Editing a nanobody against a DUF4268 domain protein

The most distinctive residue of this site has no side chain: a glycine, in a loop between a helix and a strand, where all three CDRs of the starting nanobody converge. The target is a DUF4268 domain-containing protein from the Terrabacteria group. Nothing here is measured; structures and binding effects alike are computed predictions.

Target sequence: MSENLYFWTEFNKVVLEKGKPFNIRKPYTDAWYDVAIGTSEAQISIRLISKKHIIVELYINNSKELFDKLFSQKDEIEKELGFKMQWKRLDDMKASRIQYFIKGLDFDNKDNYPDLMSKIIEKVVVLKNVFPKYI

Starting nanobody: EVQLAESGGGLVEPGGSLRLSCAASGRTISDYTLGWGRQAPGKQRELVATITFVGLTIYVDSVKGRFTISRDNAKNTVYLQMNSLKPEDTAVYYCNAHDYRSTSDEGTSWGQGTQVTVSS

A model of the two together, with the target as the first chain:
């Protein structure tokens, strides 16, 4: 079983245990997992980078206009979130990303997976509650 | 680095109330987002309540209307008022503090926890 597939399989169990605060996706071997936020222009994306970190981000697939609209409200958004994020317009790419980081992912040391998954779910819920108000 | 110490846990009957306190030291909490999580035996830690440095609050659905998070920056303390307690609220309660300026969980500190037991 691929490391990503294992992670997402276990992640879905934790999401269900916590009362399914968002819809789960079928686990695949991809390093990302998307959560809908109510628009076709953006979704929450969870990305796994072993030996580095997990990224919980708002992924804006192809709209610099949406990125700029949100960025003009950055301070208000971050106050409501309760934490800063890294705002990446990425002018040389179609996508833009607004990222929060969870450290300690290591596919060779899975003891902290329950802790990591709990942190992921907490941030996904906060992003899902806050960002739609500003889109 | 901020250090956190919880207190106020104990044994209480269903329908009772408790007030948890979390004293911070090492740093002032004025730029911190504060929260409470809980962990029941054999379960994963779950979020209970969060209060941002500007006073905005978020609660999980299971505690809405029963629990109130508050902060007192002058006393460097965060509180959780727990009313209408149920056996399902039995857990170790942990406070946390996140440095608002951090874009990662490295900016989050956790306390050692205080036990809350709700039983007849």

Numbering is sequential along each chain and follows no antibody scheme. The glycine is the target's Gly82, touched by the binder's Thr33, Thr52 and Tyr100. CDR2 rests on the preceding helix, while CDR3 runs on to a target strand that has its own Tyr100. Each round edits the incumbent, the best design so far.

Round 1. The model says L56K/T103N greatly weakens the interface. The binder's Lys56, in CDR2, packs on target Glu80 as leucine did, without forming a salt bridge. In CDR3, Asn103 keeps the backbone hydrogen bond to target Phe101 but loses threonine's contacts with Lys84 and Gln86, and binder His98 leaves target Phe83. The thinner CDR3 packing may explain the drop, though the edits cannot be separated.

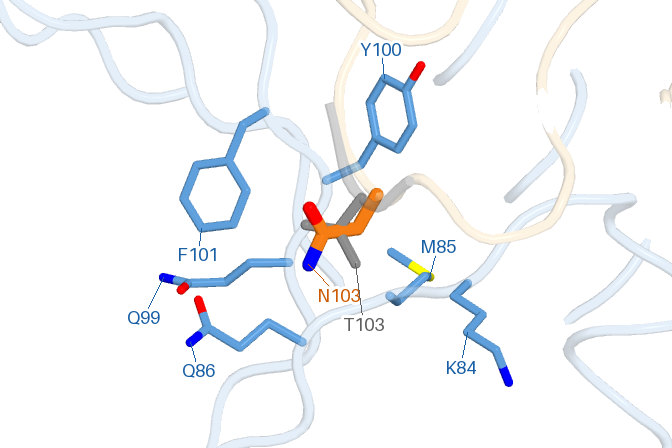
T103N near target Lys84, Met85, Gln86 and Phe101, with the old side chain gray, the new one orange and target residues blue. Here and below, any dashes link polar atoms that lie close in one sampled model; the text goes by what most predictions agree on, which may be fewer bonds.

Round 2. Predicted binding under D105W/T108I, both in CDR3, is severely impaired, and the model cannot place the variant reliably. The binder's Asp105 makes a salt bridge with target Lys119 and hydrogen bonds to Tyr100, Phe101 and Lys103, whereas Thr108 only grazes the target. Replacing a small, well-connected acid with a bulky neutral ring is the likelier cause.

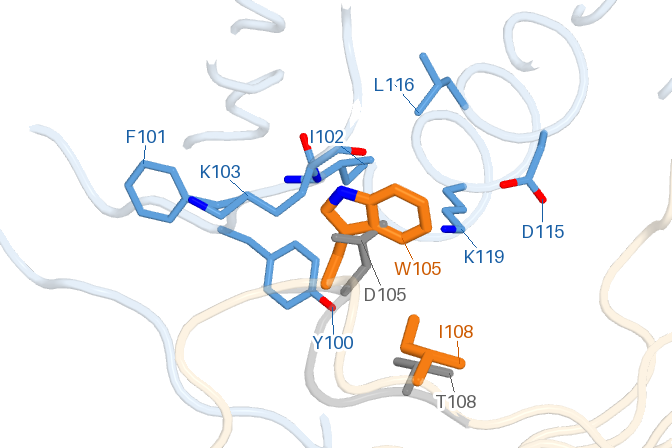
D105W/T108I laid onto the earlier design's pose, near target Tyr100, Phe101, Lys103 and Lys119.

Round 3. The V54P variant is predicted to be a far worse binder than the incumbent. The binder's Val54 packs on target Lys79, and with proline no convincing complex emerges. Proline removes an amide hydrogen and restricts the backbone, so it may distort CDR2.

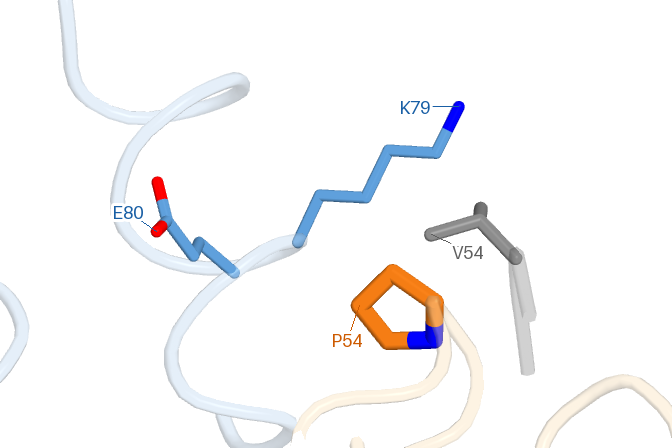
V54P beside target Lys79 and Glu80.

Round 4. On this prediction, Y100G/R101Q would make binding much weaker. The binder's Tyr100 spreads over target Glu78, Gly82, Phe83 and Lys84 and pairs with the Lys84 backbone. Glycine loses that bond and merely brushes the loop, and binder His98 loses its packing on the target's Tyr100. Binder position 101 hardly reaches Lys84 before or after, so I suspect the missing ring.

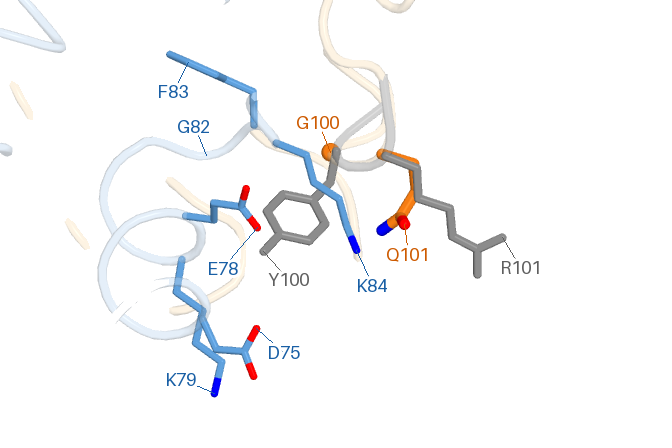
Y100G/R101Q near target Glu78, Gly82, Phe83 and Lys84.

Round 5. The model says D105P badly weakens the interface, leaving no dependable pose. This time the binder's Asp105 is changed alone. Proline can neither pair with the charge of target Lys119 nor donate a backbone hydrogen bond, and either loss could be responsible.

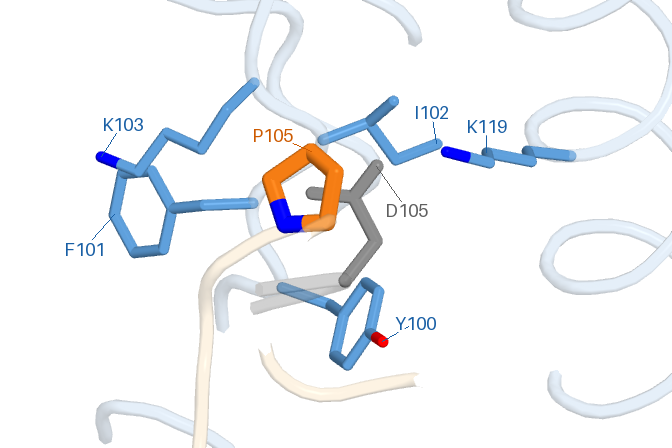
D105P laid onto the earlier design's pose, near target Tyr100, Phe101, Lys103 and Lys119.

Round 6. Modelled binding under H98Q/S104D is heavily impaired, with the binding mode unresolved. The binder's His98 packs on two target aromatics, Phe83 and Tyr100, while Ser104 lies against Phe101 and bonds through its backbone to that same tyrosine. Losing a ring and adding a charge could each be costly on such an aromatic surface.

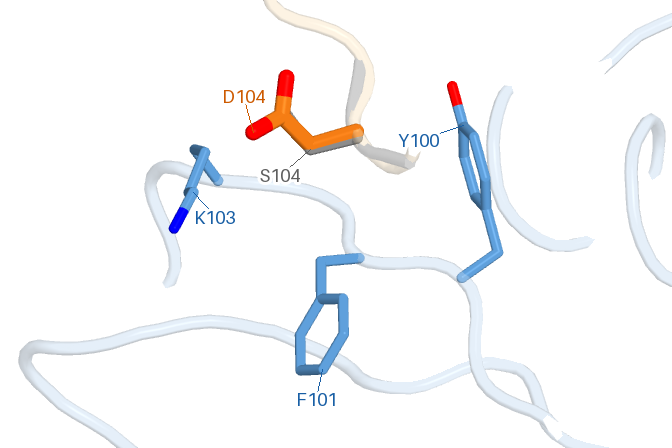
S104D beside target Tyr100, Phe101 and Lys103.

Round 7. With L56I/Y100P, the model expects a much poorer binder than the incumbent and finds no clear pose. Isoleucine is a conservative replacement for the leucine on target Glu80. Proline at binder position 100 is more drastic, removing the aromatic ring and probably disturbing the backbone pairing with target Lys84.

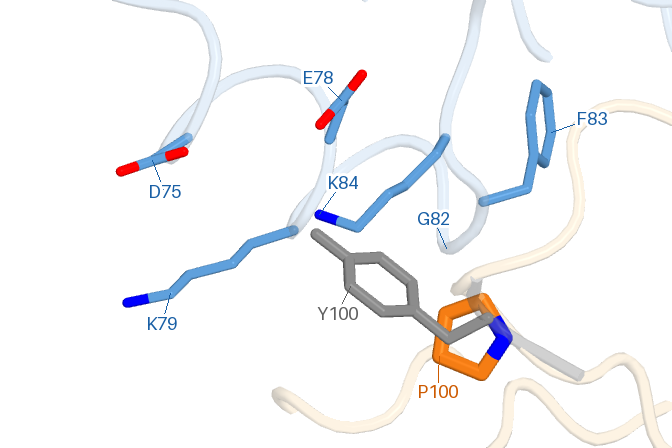
Y100P near target Glu78, Gly82, Phe83 and Lys84.

Round 8. On this prediction, L56D/H98R would make binding far weaker. The binder's Asp56 would put an acid beside target Glu80, and Arg98 a long, charged chain where histidine meets Phe83. Both look unfavorable, but without a trustworthy pose I cannot apportion the loss.

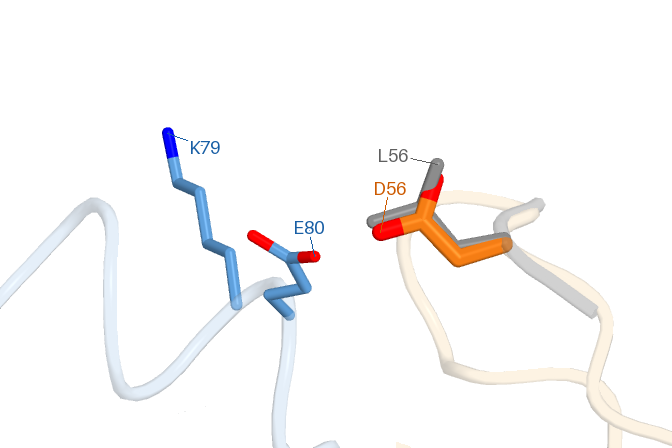
L56D laid onto the earlier design's pose, beside target Lys79 and Glu80.

Round 9. The model says T52D/Y100P sharply weakens the interface, and the variant's placement is uncertain. The binder's Thr52 sits on target Gly82, which offers no positive charge to an aspartate. Since Y100P also features in the loss of round 7, this says little about position 52 itself.

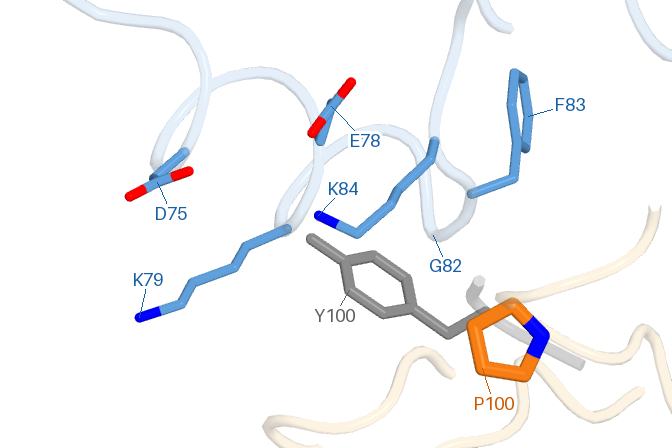
Y100P laid onto the earlier design's pose, near target Glu78, Gly82, Phe83 and Lys84.

Round 10. Computed binding under V54M/L56T is greatly impaired, with no credible complex. These binder positions rest on target Lys79 and Glu80, presumably using the hydrocarbon stems of those side chains. A long, flexible methionine and a short, polar threonine may fit them less well. The starting design is still the incumbent.

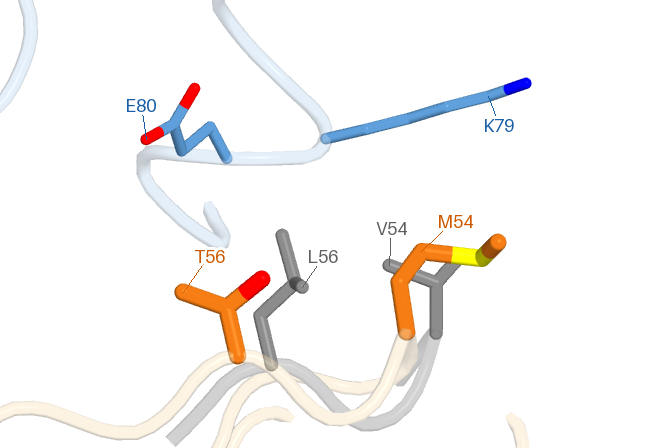
V54M/L56T beside target Lys79 and Glu80.

Round 11. The R101K variant is predicted to be a better binder than the incumbent. The binder's lysine keeps the positive charge and, like arginine, only skims target Lys84. Elsewhere, framework Gln44 loses its contact with target Val14. The contacts do not explain the gain, but R101K is carried forward.

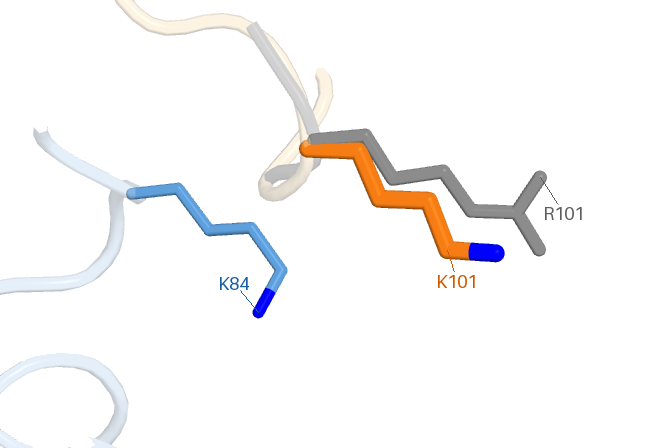
R101K beside target Lys84.

Round 12. On this prediction, V54I/T103P would make binding stronger. The binder's Ile54 stays on target Lys79, adding a carbon while keeping valine's beta branch. Pro103 retains packing on target Met85 and Gln86 and the backbone bond to Phe101, but gives up the Lys84 contact and the Gln86 hydrogen bond. Binder Ser104 also loses its bond to target Tyr100. More nonpolar surface at either edited position may outweigh these losses, and both edits join the incumbent.

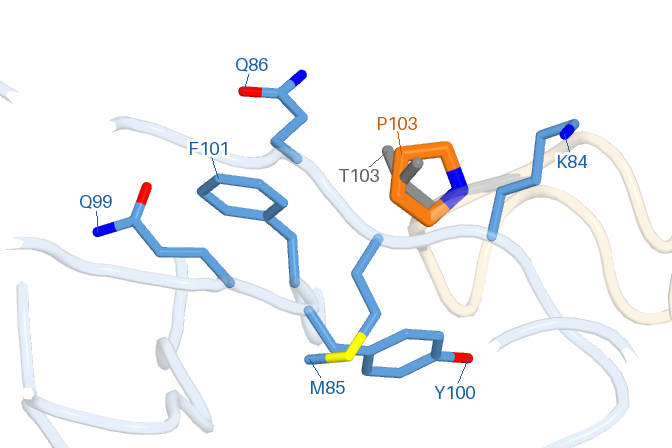
T103P near target Lys84, Met85, Gln86 and Phe101.

Round 13. The model says F53M/P103I strengthens the interface. In CDR2, Met53 makes no lasting contact where phenylalanine packed on target Lys79. The binder's Ile103, however, packs on target Lys84, Met85, Gln86 and Phe101 and keeps the backbone bond. Binder His98 packs on target Phe83 again, and Ser104 recovers its bond to target Tyr100. The contacts point to isoleucine, although it is not tested alone. Both edits are kept.

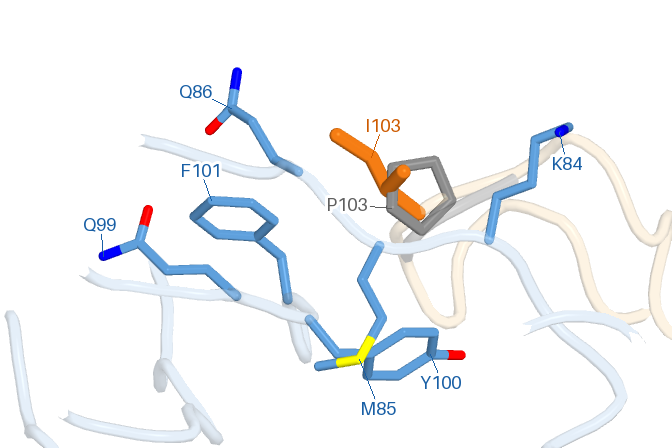
P103I near target Lys84, Met85, Gln86 and Phe101.

Round 14. Predicted binding under S102A/S104G is severely impaired, and the pose becomes doubtful. The binder's Ser102 has little contact with the target, while Ser104 packs on Phe101. Glycine removes that side chain and may loosen CDR3 where its backbone meets the target strand, though Ser102 could also help shape the loop.

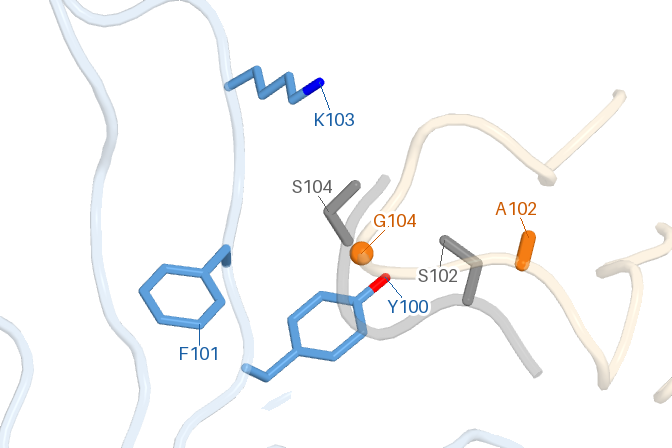
S102A/S104G near target Tyr100, Phe101 and Lys103.

Round 15. The L56I/Y100F variant is predicted to be about as good a binder as the incumbent, which stays. The binder's Ile56 still packs on target Glu80. Phe100 covers the same five target residues as the incumbent's tyrosine and keeps the Lys84 backbone pairing, losing only a hydrogen bond to the Lys79 backbone. The ring thus seems to matter more than its hydroxyl, and proline looks the likelier culprit in round 7.

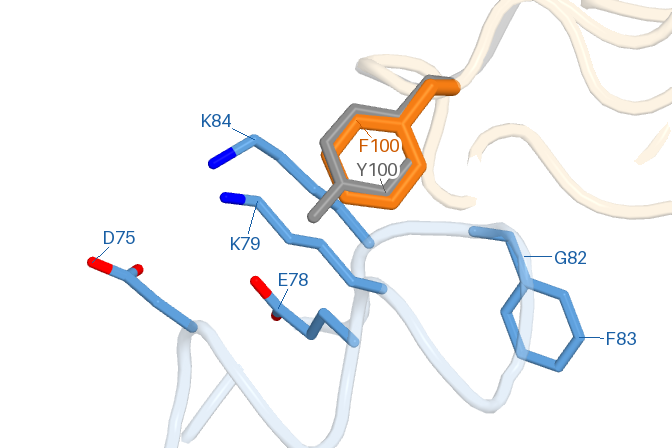
Y100F near target Glu78, Lys79, Gly82, Phe83 and Lys84.

Round 16. On this prediction, I103D would make binding weaker. The binder's Asp103 gains a hydrogen bond to target Gln86 but stops packing on it and on Lys84, while framework Arg45 picks up a backbone bond to target Ser118. The new bonds apparently do not repay the lost packing and the cost of partly burying a charge. Ile103 stays.

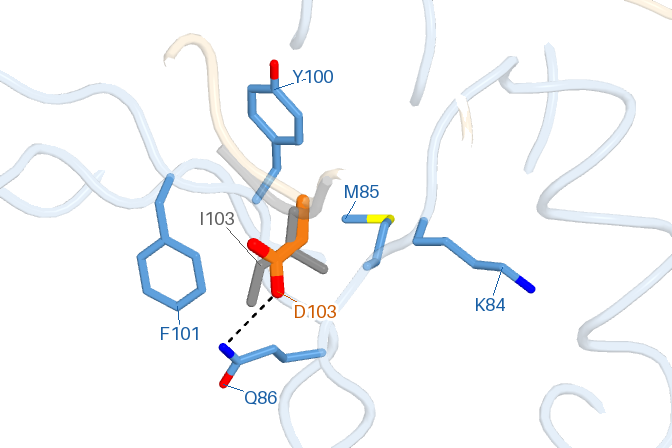
I103D near target Lys84, Met85, Gln86 and Phe101.

Round 17. The model says L56I/S104N weakens the interface. The binder's Ile56 remains on target Glu80, and Asn104 keeps serine's contacts while adding packing on target Lys103. Since L56I appears tolerated in round 15, I suspect the larger asparagine, though the contacts show no obvious defect.

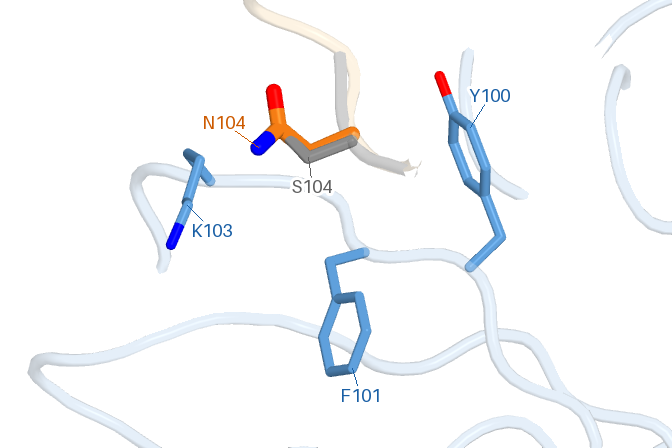
S104N beside target Tyr100, Phe101 and Lys103.

The best design overall is the incumbent from round 13. It carries F53M/V54I/R101K/T103I relative to the start and is predicted to bind far better, with a confidently modelled interface.

Final nanobody: EVQLAESGGGLVEPGGSLRLSCAASGRTISDYTLGWGRQAPGKQRELVATITMIGLTIYVDSVKGRFTISRDNAKNTVYLQMNSLKPEDTAVYYCNAHDYKSISDEGTSWGQGTQVTVSS

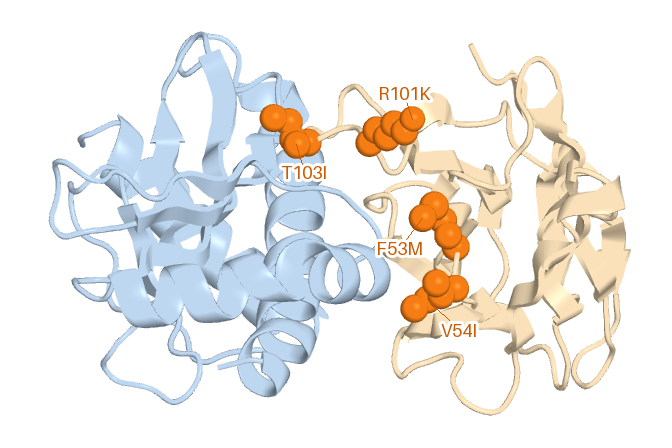
The final complex, with the target pale blue, the binder pale orange and side chains that differ from the start as orange spheres.

The predictions favor a binder whose CDR3 pairs with the backbone of target Lys84 and Phe101, with side chains packed closely around those bonds. Binder position 100 wants an aromatic ring, tyrosine or phenylalanine, over the Gly82 loop. Position 103 does best as isoleucine, reaching target Lys84 to Gln86 and Phe101, and position 105 as aspartate facing target Lys119. Lysine is preferred to arginine at 101, for no visible reason. His98 and a small serine at 104 are worth keeping, although the evidence for both comes from paired edits.

Around the target's Gly82 and the preceding helix, the favored designs keep threonines at binder positions 33 and 52, a beta-branched hydrophobic residue at 54, and leucine or isoleucine at 56. The predictions argue against proline at 54, 100 or 105, glycine at 100 or 104, and aspartate at 103. Less certainly, they also disfavor polar or charged residues at 56 and tryptophan at 105.